# Mutating a minibinder against acetylornithine aminotransferase

An arginine projects from a strand of actinomycete acetylornithine aminotransferase, offering a charged tip and a long hydrocarbon stem in a site rich in leucines. This site was the target of a 70-residue minibinder.

Target sequence: MCTAAALAVLRTLATEGLVRRADVLGKTLRQGIESLGHPLVDHVRGRGLLLGIVLTAQQAKTAEAAARDAGYLVNAAARDVIRLAPPLIITEAQLDGFVHALPGILDTAGAQT

Starting binder: SFEAFFKAYKKAVNLAWRILEDDEDGDDDDDEVLAGAPLEMGEETATVTVIIFRRLGSGELVATTFTVSA

Backbone model:
Amino acid sequence: MCTAAALAVLRTLATEGLVRRADVLGKTLRQGIESLGHPLVDHVRGRGLLLGIVLTAQQAKTAEAAARDAGYLVNAAARDVIRLAPPLIITEAQLDGFVHALPGILDTAGAQT
Amino acid sequence: SFEAFFKAYKKAVNLAWRILEDDEDGDDDDDEVLAGAPLEMGEETATVTVIIFRRLGSGELVATTFTVSA
């Protein structure tokens, strides 16, 4: 039988691990996006896995559509902002897959002027 | 349906971002939002559950969740 104190300690440790996971994966994702050097990417903002890509042109809707066609859910939050919210259980391999797909997604969005 | 699920997803993401943006307007010693992410996504139920992690003024780390449905 676990005491109430033992259960509280286990929940605290799990919570700390999830915060660290979100922080580490979010930094990896942000750095990957920024390293692309894509002309449509102005900068990335956000915390943890809640990230926003600010675009240099008003192509967020076309980028959302292109991402969905490539199998990725993103949200056009403004004409020039795409919001990303990967689930907490996402793997590094899945994040890498998105980062590698992103230039093609953005190229497609830019071509639809 | 997928369409209902995607609607719930976008709503959940927008609410999470409002929480992050409101944190910037908080008072001294207010809770700090450290991170947030979707925790569970149910396509059949068209629901998204988001978890938000905060550090309280006391230094205590807490997690809260909210669920959005289409």
């Amino acid at each position: 039988m676990c005491t109430a104190a033992a259960l509280a300690v286990l929940r605290t440790l799990a919570t700390e691990g999830l915060v660290r996971r979100a922080d580490v994966l979010g930094k990896t994702l942000r750095q990957g996006i920024e390293s692309l050097g894509h002309p449509l990417v102005d900068h990335v903002r956000g915390r943890g896995l809640l990230l926003g890509i600010v675009l240099t042109a008003q192509q967020a809707k076309t980028a959302e559509a292109a991402a969905r066609d490539a199998g990725y859910l993103v949200n056009a939050a403004a004409r020039d902002v795409i919001r990303l919210a990967p689930p907490l259980i996402i793997t590094e391999a899945q994040l890498d897959g998105f980062v590698h797909a992103l230039p093609g997604i953005l190229d497609t969005a830019g071509a639809q002027t | 349906s997928f369409e209902a699920f995607f609607k719930a997803y976008k709503k959940a993401v927008n609410l999470a971002w409002r929480i992050l943006e409101d944190d910037e307007d908080g008072d001294d010693d207010d809770d700090e939002v450290l991170a947030g992410a979707p925790l569970e996504m149910g396509e059949e139920t068209a629901t998204v559950t988001v978890i938000i992690f905060r550090r309280l003024g006391s230094g205590e780390l807490v997690a809260t969740t909210f669920t959005v449905s289409a």

All structures and binding verdicts here were computed, not measured.

The binder's first helix met that arginine, target Arg83, and stretched from target Leu73 to Arg47. Its strands covered target Val19 and the loop from Ala85 to Leu88. Each round mutated the best design so far, called the template, and only an improvement replaced it.

## Round 1: Asn14→Lys

For Asn14→Lys, the model expected binding to hold. On the binder's helix, Asn14 had hydrogen-bonded to target Asn75 and Arg83, whereas lysine only grazed Arg83. Those bonds therefore seemed dispensable. The template stayed.

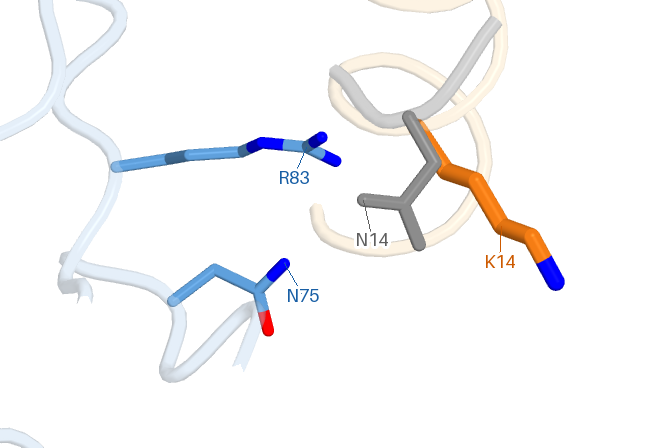
Asn14→Lys beside target Asn75 and Arg83, with the old side chain gray, the new one orange and target residues blue. These views use one predicted model apiece and draw its polar contacts as dashes; a bond that most other predictions lack is treated as absent in the text.

## Round 2: Ile51→Val

Scoring placed Ile51→Val level with the template in predicted binding. Either side chain, on the binder's second strand, just brushed target Leu88, so there was probably little packing to lose. Binder Glu24 gained a salt bridge to target Arg47, but the mutation was not kept.

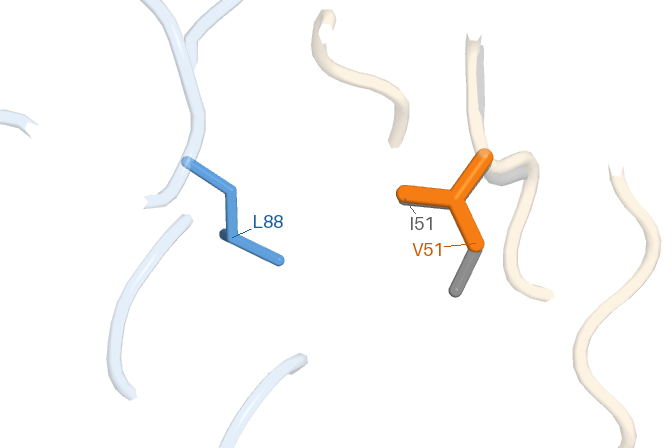
Ile51→Val near target Leu88.

## Round 3: Tyr9→Met/Trp17→Asn

Tyr9→Met/Trp17→Asn greatly weakened predicted binding. In the helix, Tyr9 had rested on target Leu73 and hydrogen-bonded to the Ala85 backbone, while Trp17 had covered target Arg45, Gly46, Leu50, Leu51 and Arg83. The variant could not be placed reliably. Losing both rings plausibly removed too much packing, though neither mutation could be blamed alone.

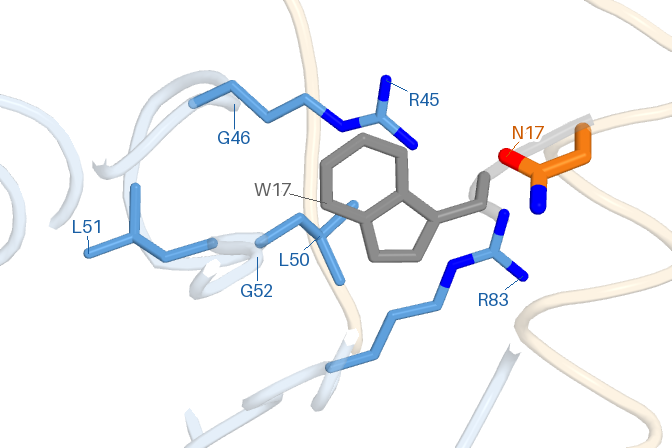
Trp17→Asn laid onto the template's pose, with target Arg45, Gly46, Leu50, Leu51, Gly52 and Arg83.

## Round 4: Leu39→His/Leu61→Lys

Following Leu39→His/Leu61→Lys, the modelled complex showed severely impaired binding. Leu39 on the binder's first strand had only skimmed target Leu88, but Leu61 on the third had lain against target Thr15, Glu16 and Val19. Polar replacements may have suited these surfaces or the binder's fold poorly; with no trustworthy pose, the cause remained open.

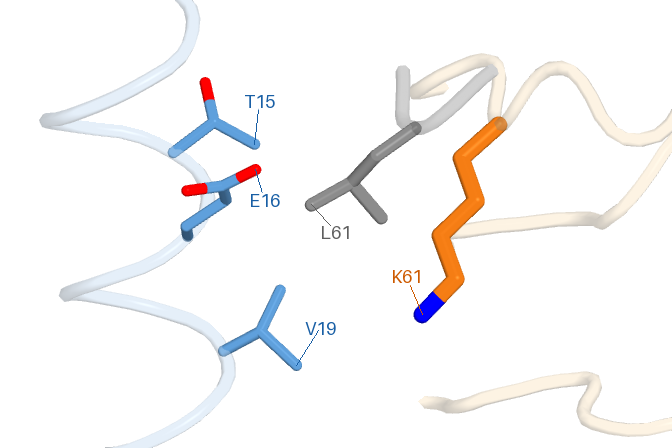
Leu61→Lys superimposed on the template's pose, beside target Thr15, Glu16 and Val19.

## Round 5: Phe6→Asn/Leu34→Arg

The Phe6→Asn/Leu34→Arg variant was dropped, being predicted to bind far worse. Helix residue Phe6 had packed against target Glu64 and Leu73, and strand residue Leu34 against target Val19. The model found no convincing arrangement afterwards, perhaps because two separate hydrophobic contact points had turned polar at once.

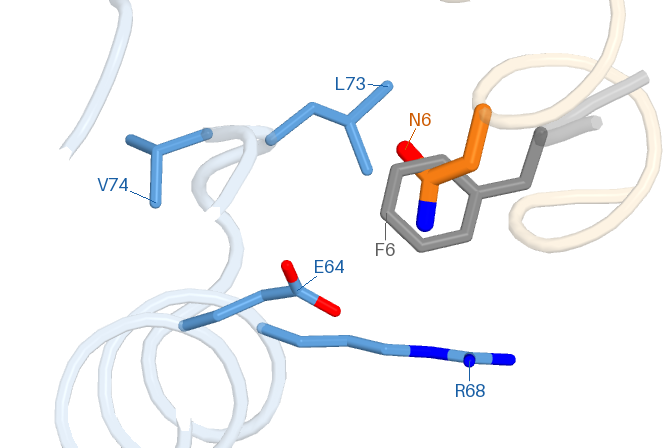
Phe6→Asn laid onto the template's pose, with target Glu64, Arg68, Leu73 and Val74.

## Round 6: Phe2→Arg/Glu21→Ala

With Phe2→Arg/Glu21→Ala, binding was expected to stay about the same. At opposite ends of the helix, Phe2 had leaned on target Arg68 and Leu73, and Glu21 had formed a salt bridge with target Arg83. Neither replacement made a lasting contact, suggesting that these interactions contributed little. The template was retained.

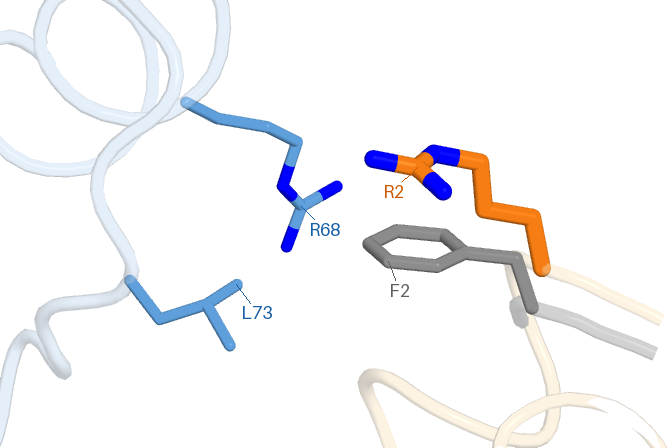
Phe2→Arg near target Arg68 and Leu73.

## Round 7: Ala16→Leu/Pro38→Leu

The calculation put Ala16→Leu/Pro38→Leu far below the template. Helix residue Ala16 had touched target Leu50. Pro38, in the first strand, had fitted against target Ala85, Pro86 and Pro87 and shared a backbone hydrogen bond with Leu88. Both mutations added bulk, but the variant's uncertain placement could not reveal whether that mattered.

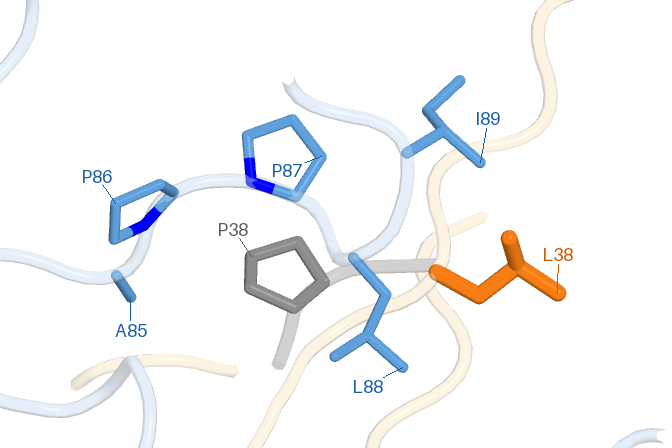
Pro38→Leu with target Ala85 through Ile89.

## Round 8: Tyr9→Gln/Leu39→Ala

Tyr9→Gln/Leu39→Ala sharply reduced computed binding and left no dependable pose. Glutamine can hydrogen-bond, but lacks the ring and reach with which binder Tyr9 had spanned target Leu73 and Ala85. Binder Leu39 had scarcely met target Leu88, yet might have supported the fold, so either loss could have been responsible.

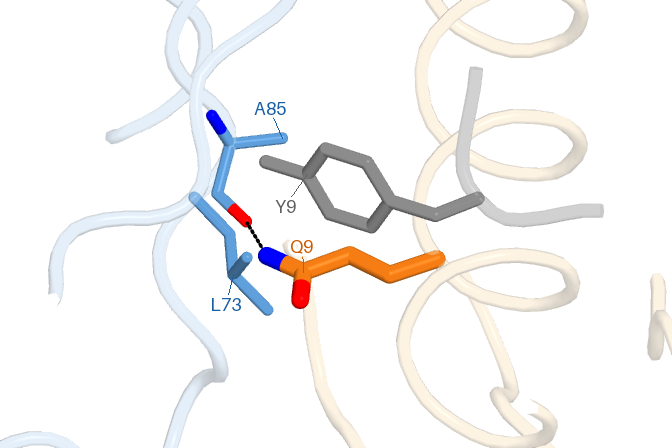
Tyr9→Gln beside target Leu73 and Ala85.

## Round 9: Leu20→Ile

After Leu20→Ile, the complex showed essentially unchanged predicted binding. This helix position kept its packing on target Arg47 and added Leu50. Elsewhere, binder Tyr9 gained packing on target Ala85 while binder Phe53 lost target Leu88. The changes may have cancelled, and the template stood.

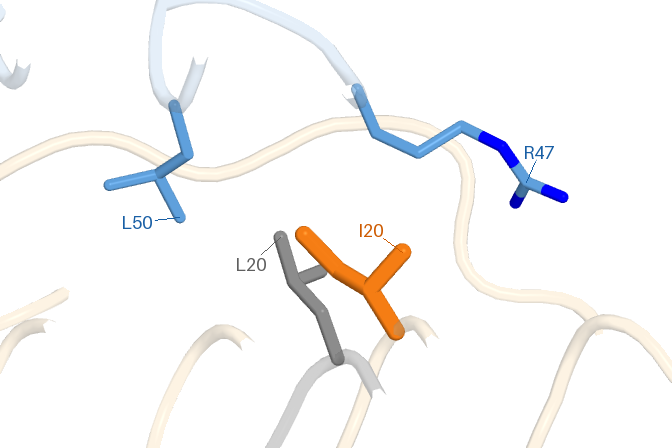
Leu20→Ile with target Arg47 and Leu50.

## Round 10: Trp17→Phe

The Trp17→Phe variant was a keeper, predicted to bind better, and became the template. The smaller ring gave up target Arg45 and Gly46 but retained Leu50, Leu51 and Arg83. Phenylalanine may have fitted more comfortably among the leucines and the arginine stem, a reminder that wider contact need not mean better fit.

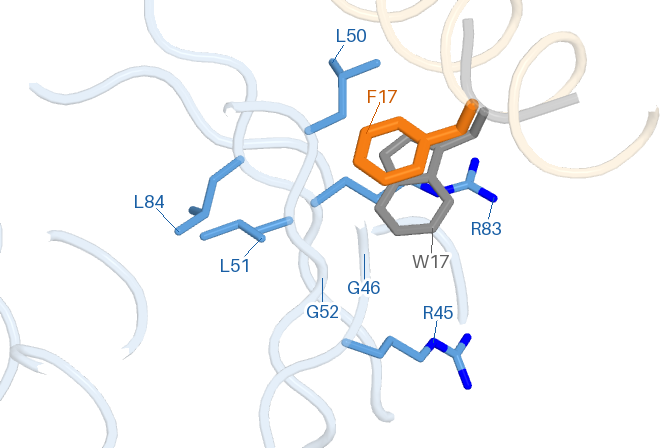
Trp17→Phe among target Arg45, Gly46, Leu50, Leu51, Gly52, Arg83 and Leu84.

## Round 11: Val33→Asp/Ala35→Trp

For Val33→Asp/Ala35→Trp, the model expected binding to fall steeply. In the first strand, Val33 had made a backbone hydrogen bond to target Arg47, which aspartate hardly reached. Position 35 exchanged a glancing contact with target Ala22 for packing on Val19.

Binder Leu34 meanwhile lost target Val19, and binder Leu20 lost target Arg47, suggesting that the charge or bulk had unsettled this region. A new salt bridge from binder Arg55 to target Glu16 did not compensate.

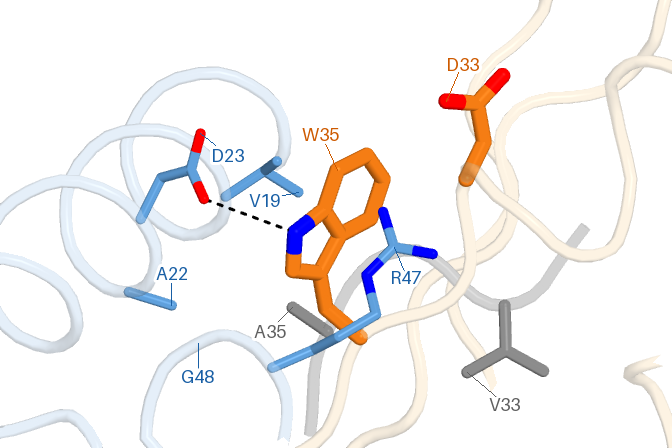
Val33→Asp/Ala35→Trp with target Val19, Ala22, Asp23, Arg47 and Gly48.

## Round 12: Pro38→Ile/Gly42→Asp

The prediction ranked Pro38→Ile/Gly42→Asp above the template, and both first-strand mutations were carried forward. Ile38 lost target Pro86 but kept Ala85, Pro87 and the backbone bond to Leu88. Position 42 made no consistent target contact before or after. Binder Tyr9 gained target Val74, while binder Met41 left target Pro87. Beta-branched isoleucine suits strands, which might distinguish it from the earlier leucine, but neither was tested alone.

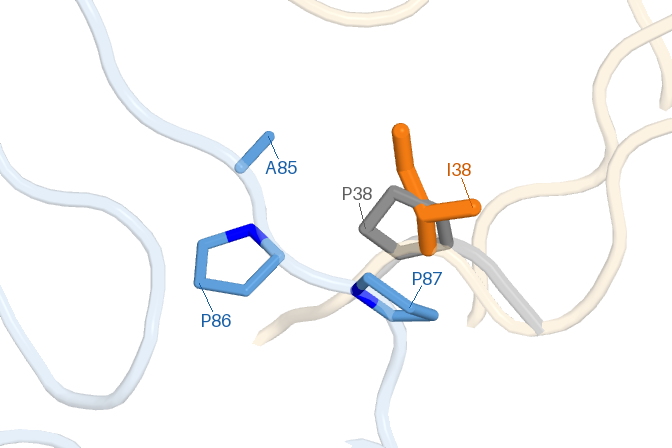
Pro38→Ile beside target Ala85, Pro86 and Pro87.

## Round 13: Leu20→Ile/Gly36→Ala

Leu20→Ile/Gly36→Ala improved predicted binding and entered the template. Ile20 packed against target Arg47 and Leu50, as leucine by then did. In the first strand, Gly36 had lightly touched target Leu49 and Leu50, and alanine brushed only Leu50. Binder Met41 regained target Pro87, while binder Ala37 and Leu61 lost target Leu49 and Val19, respectively. These contacts did not explain the gain.

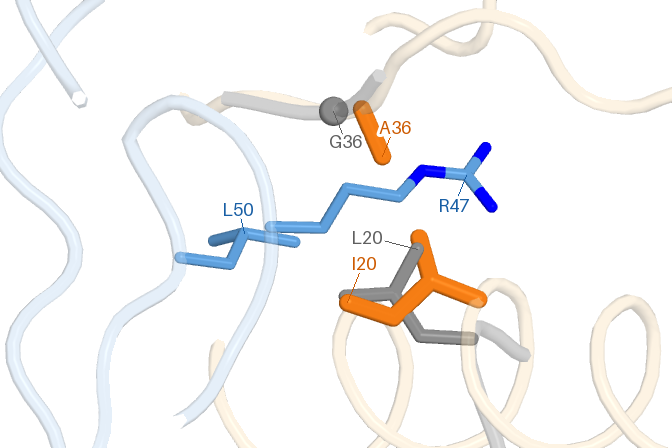
Leu20→Ile/Gly36→Ala near target Arg47 and Leu50.

## Round 14: Ala16→Leu

Following Ala16→Leu, the modelled complex showed improved binding, and the mutation was adopted. Both side chains met target Leu50 from the helix, but leucine probably buried more of its nonpolar surface. The collapse in round 7 thus likely reflected Pro38→Leu, the pairing or the older template.

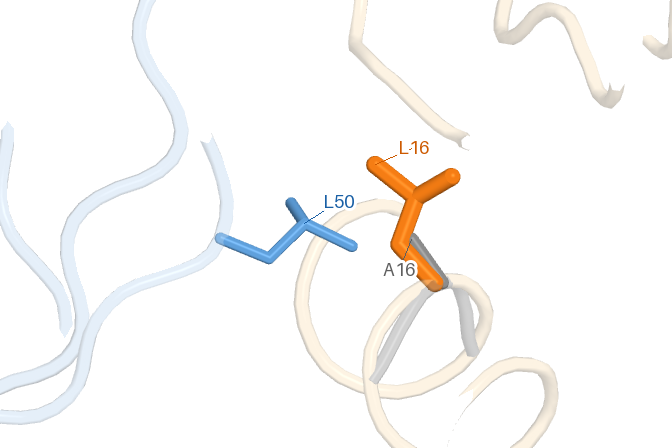
Ala16→Leu against target Leu50.

## Round 15: Phe17→Trp/Glu21→Tyr

The Phe17→Trp/Glu21→Tyr variant was discarded for weaker predicted binding. Tryptophan added target Gly46 and Gly52 to phenylalanine's contacts, tyrosine forfeited the salt bridge to target Arg83, and binder Ala37 lost target Leu88. Rounds 6 and 10 pointed to the larger ring at position 17 as the likelier cause, although tyrosine could have contributed.

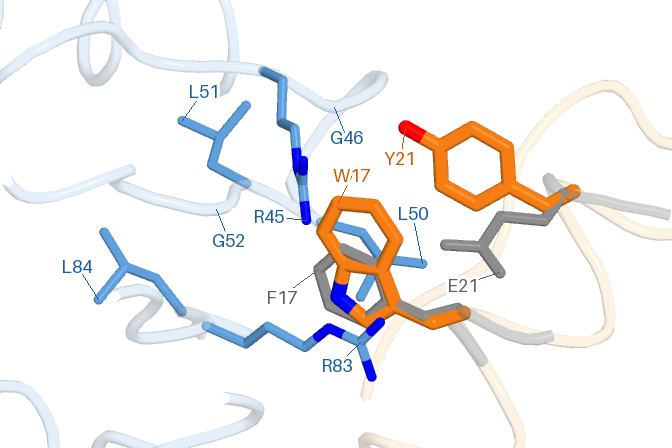
Phe17→Trp/Glu21→Tyr with target Arg45, Gly46, Leu50, Leu51, Gly52, Arg83 and Leu84.

## Round 16: Phe6→Leu/Phe17→Tyr

For Phe6→Leu/Phe17→Tyr, binding was expected to hold, so the template remained. Tyr17 kept phenylalanine's packing, added target Leu84 and hydrogen-bonded to the target backbone at Leu51 and Leu84. Leu6 only grazed target Arg68 and Leu73, giving up the ring's packing on Glu64 and Leu73. Binder Phe2 also lost target Leu73, and binder Lys10 and Asn14 lost target Asn75. Gains on one part of the helix may have offset losses on another.

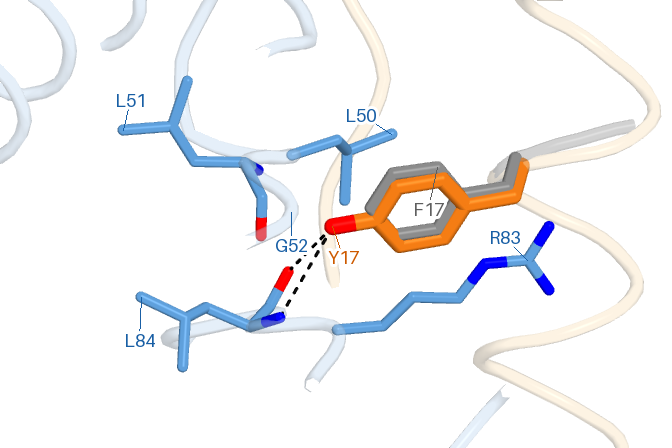
Phe17→Tyr among target Leu50, Leu51, Gly52, Arg83 and Leu84.

## What the predictions favored

The best design came from round 14 and carried Ala16→Leu/Trp17→Phe/Leu20→Ile/Gly36→Ala/Pro38→Ile/Gly42→Asp. It was predicted to bind far better than the starting binder, with a confidently modelled interface.

Final binder: SFEAFFKAYKKAVNLLFRIIEDDEDGDDDDDEVLAAAILEMDEETATVTVIIFRRLGSGELVATTFTVSA

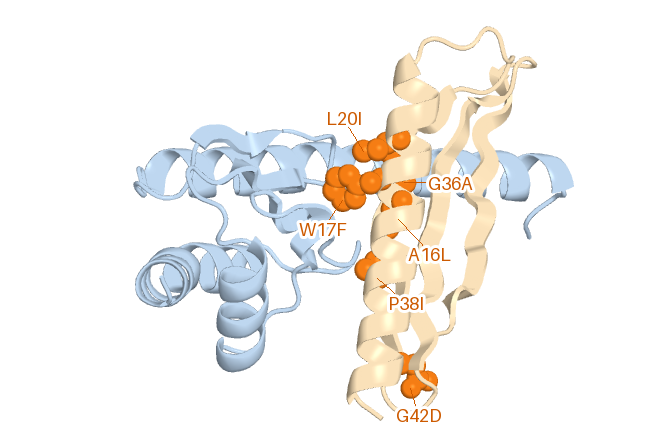
The final complex, with the target pale blue, the binder pale orange and side chains that differ from the start as orange spheres.

The predictions favored a hydrophobic helix face over target Leu50, Leu51 and Arg83: leucine at binder position 16, phenylalanine rather than tryptophan at 17, and a branched aliphatic residue at 20. Aromatic Phe6 and Tyr9 on the binder covered target Leu73. In the strands, the favored design had isoleucine at 38, backbone bonds to target Arg47 and Leu88, and nonpolar Leu34 and Phe53 against target Val19. The polar contacts of binder Asn14 and Glu21 appeared replaceable.

The changes to avoid, all judged in pairs, were removing the ring at binder position 9, putting polar residues at 6 and 34 or at 39 and 61, and combining aspartate at 33 with tryptophan at 35. Leucine at 38 also remained suspect.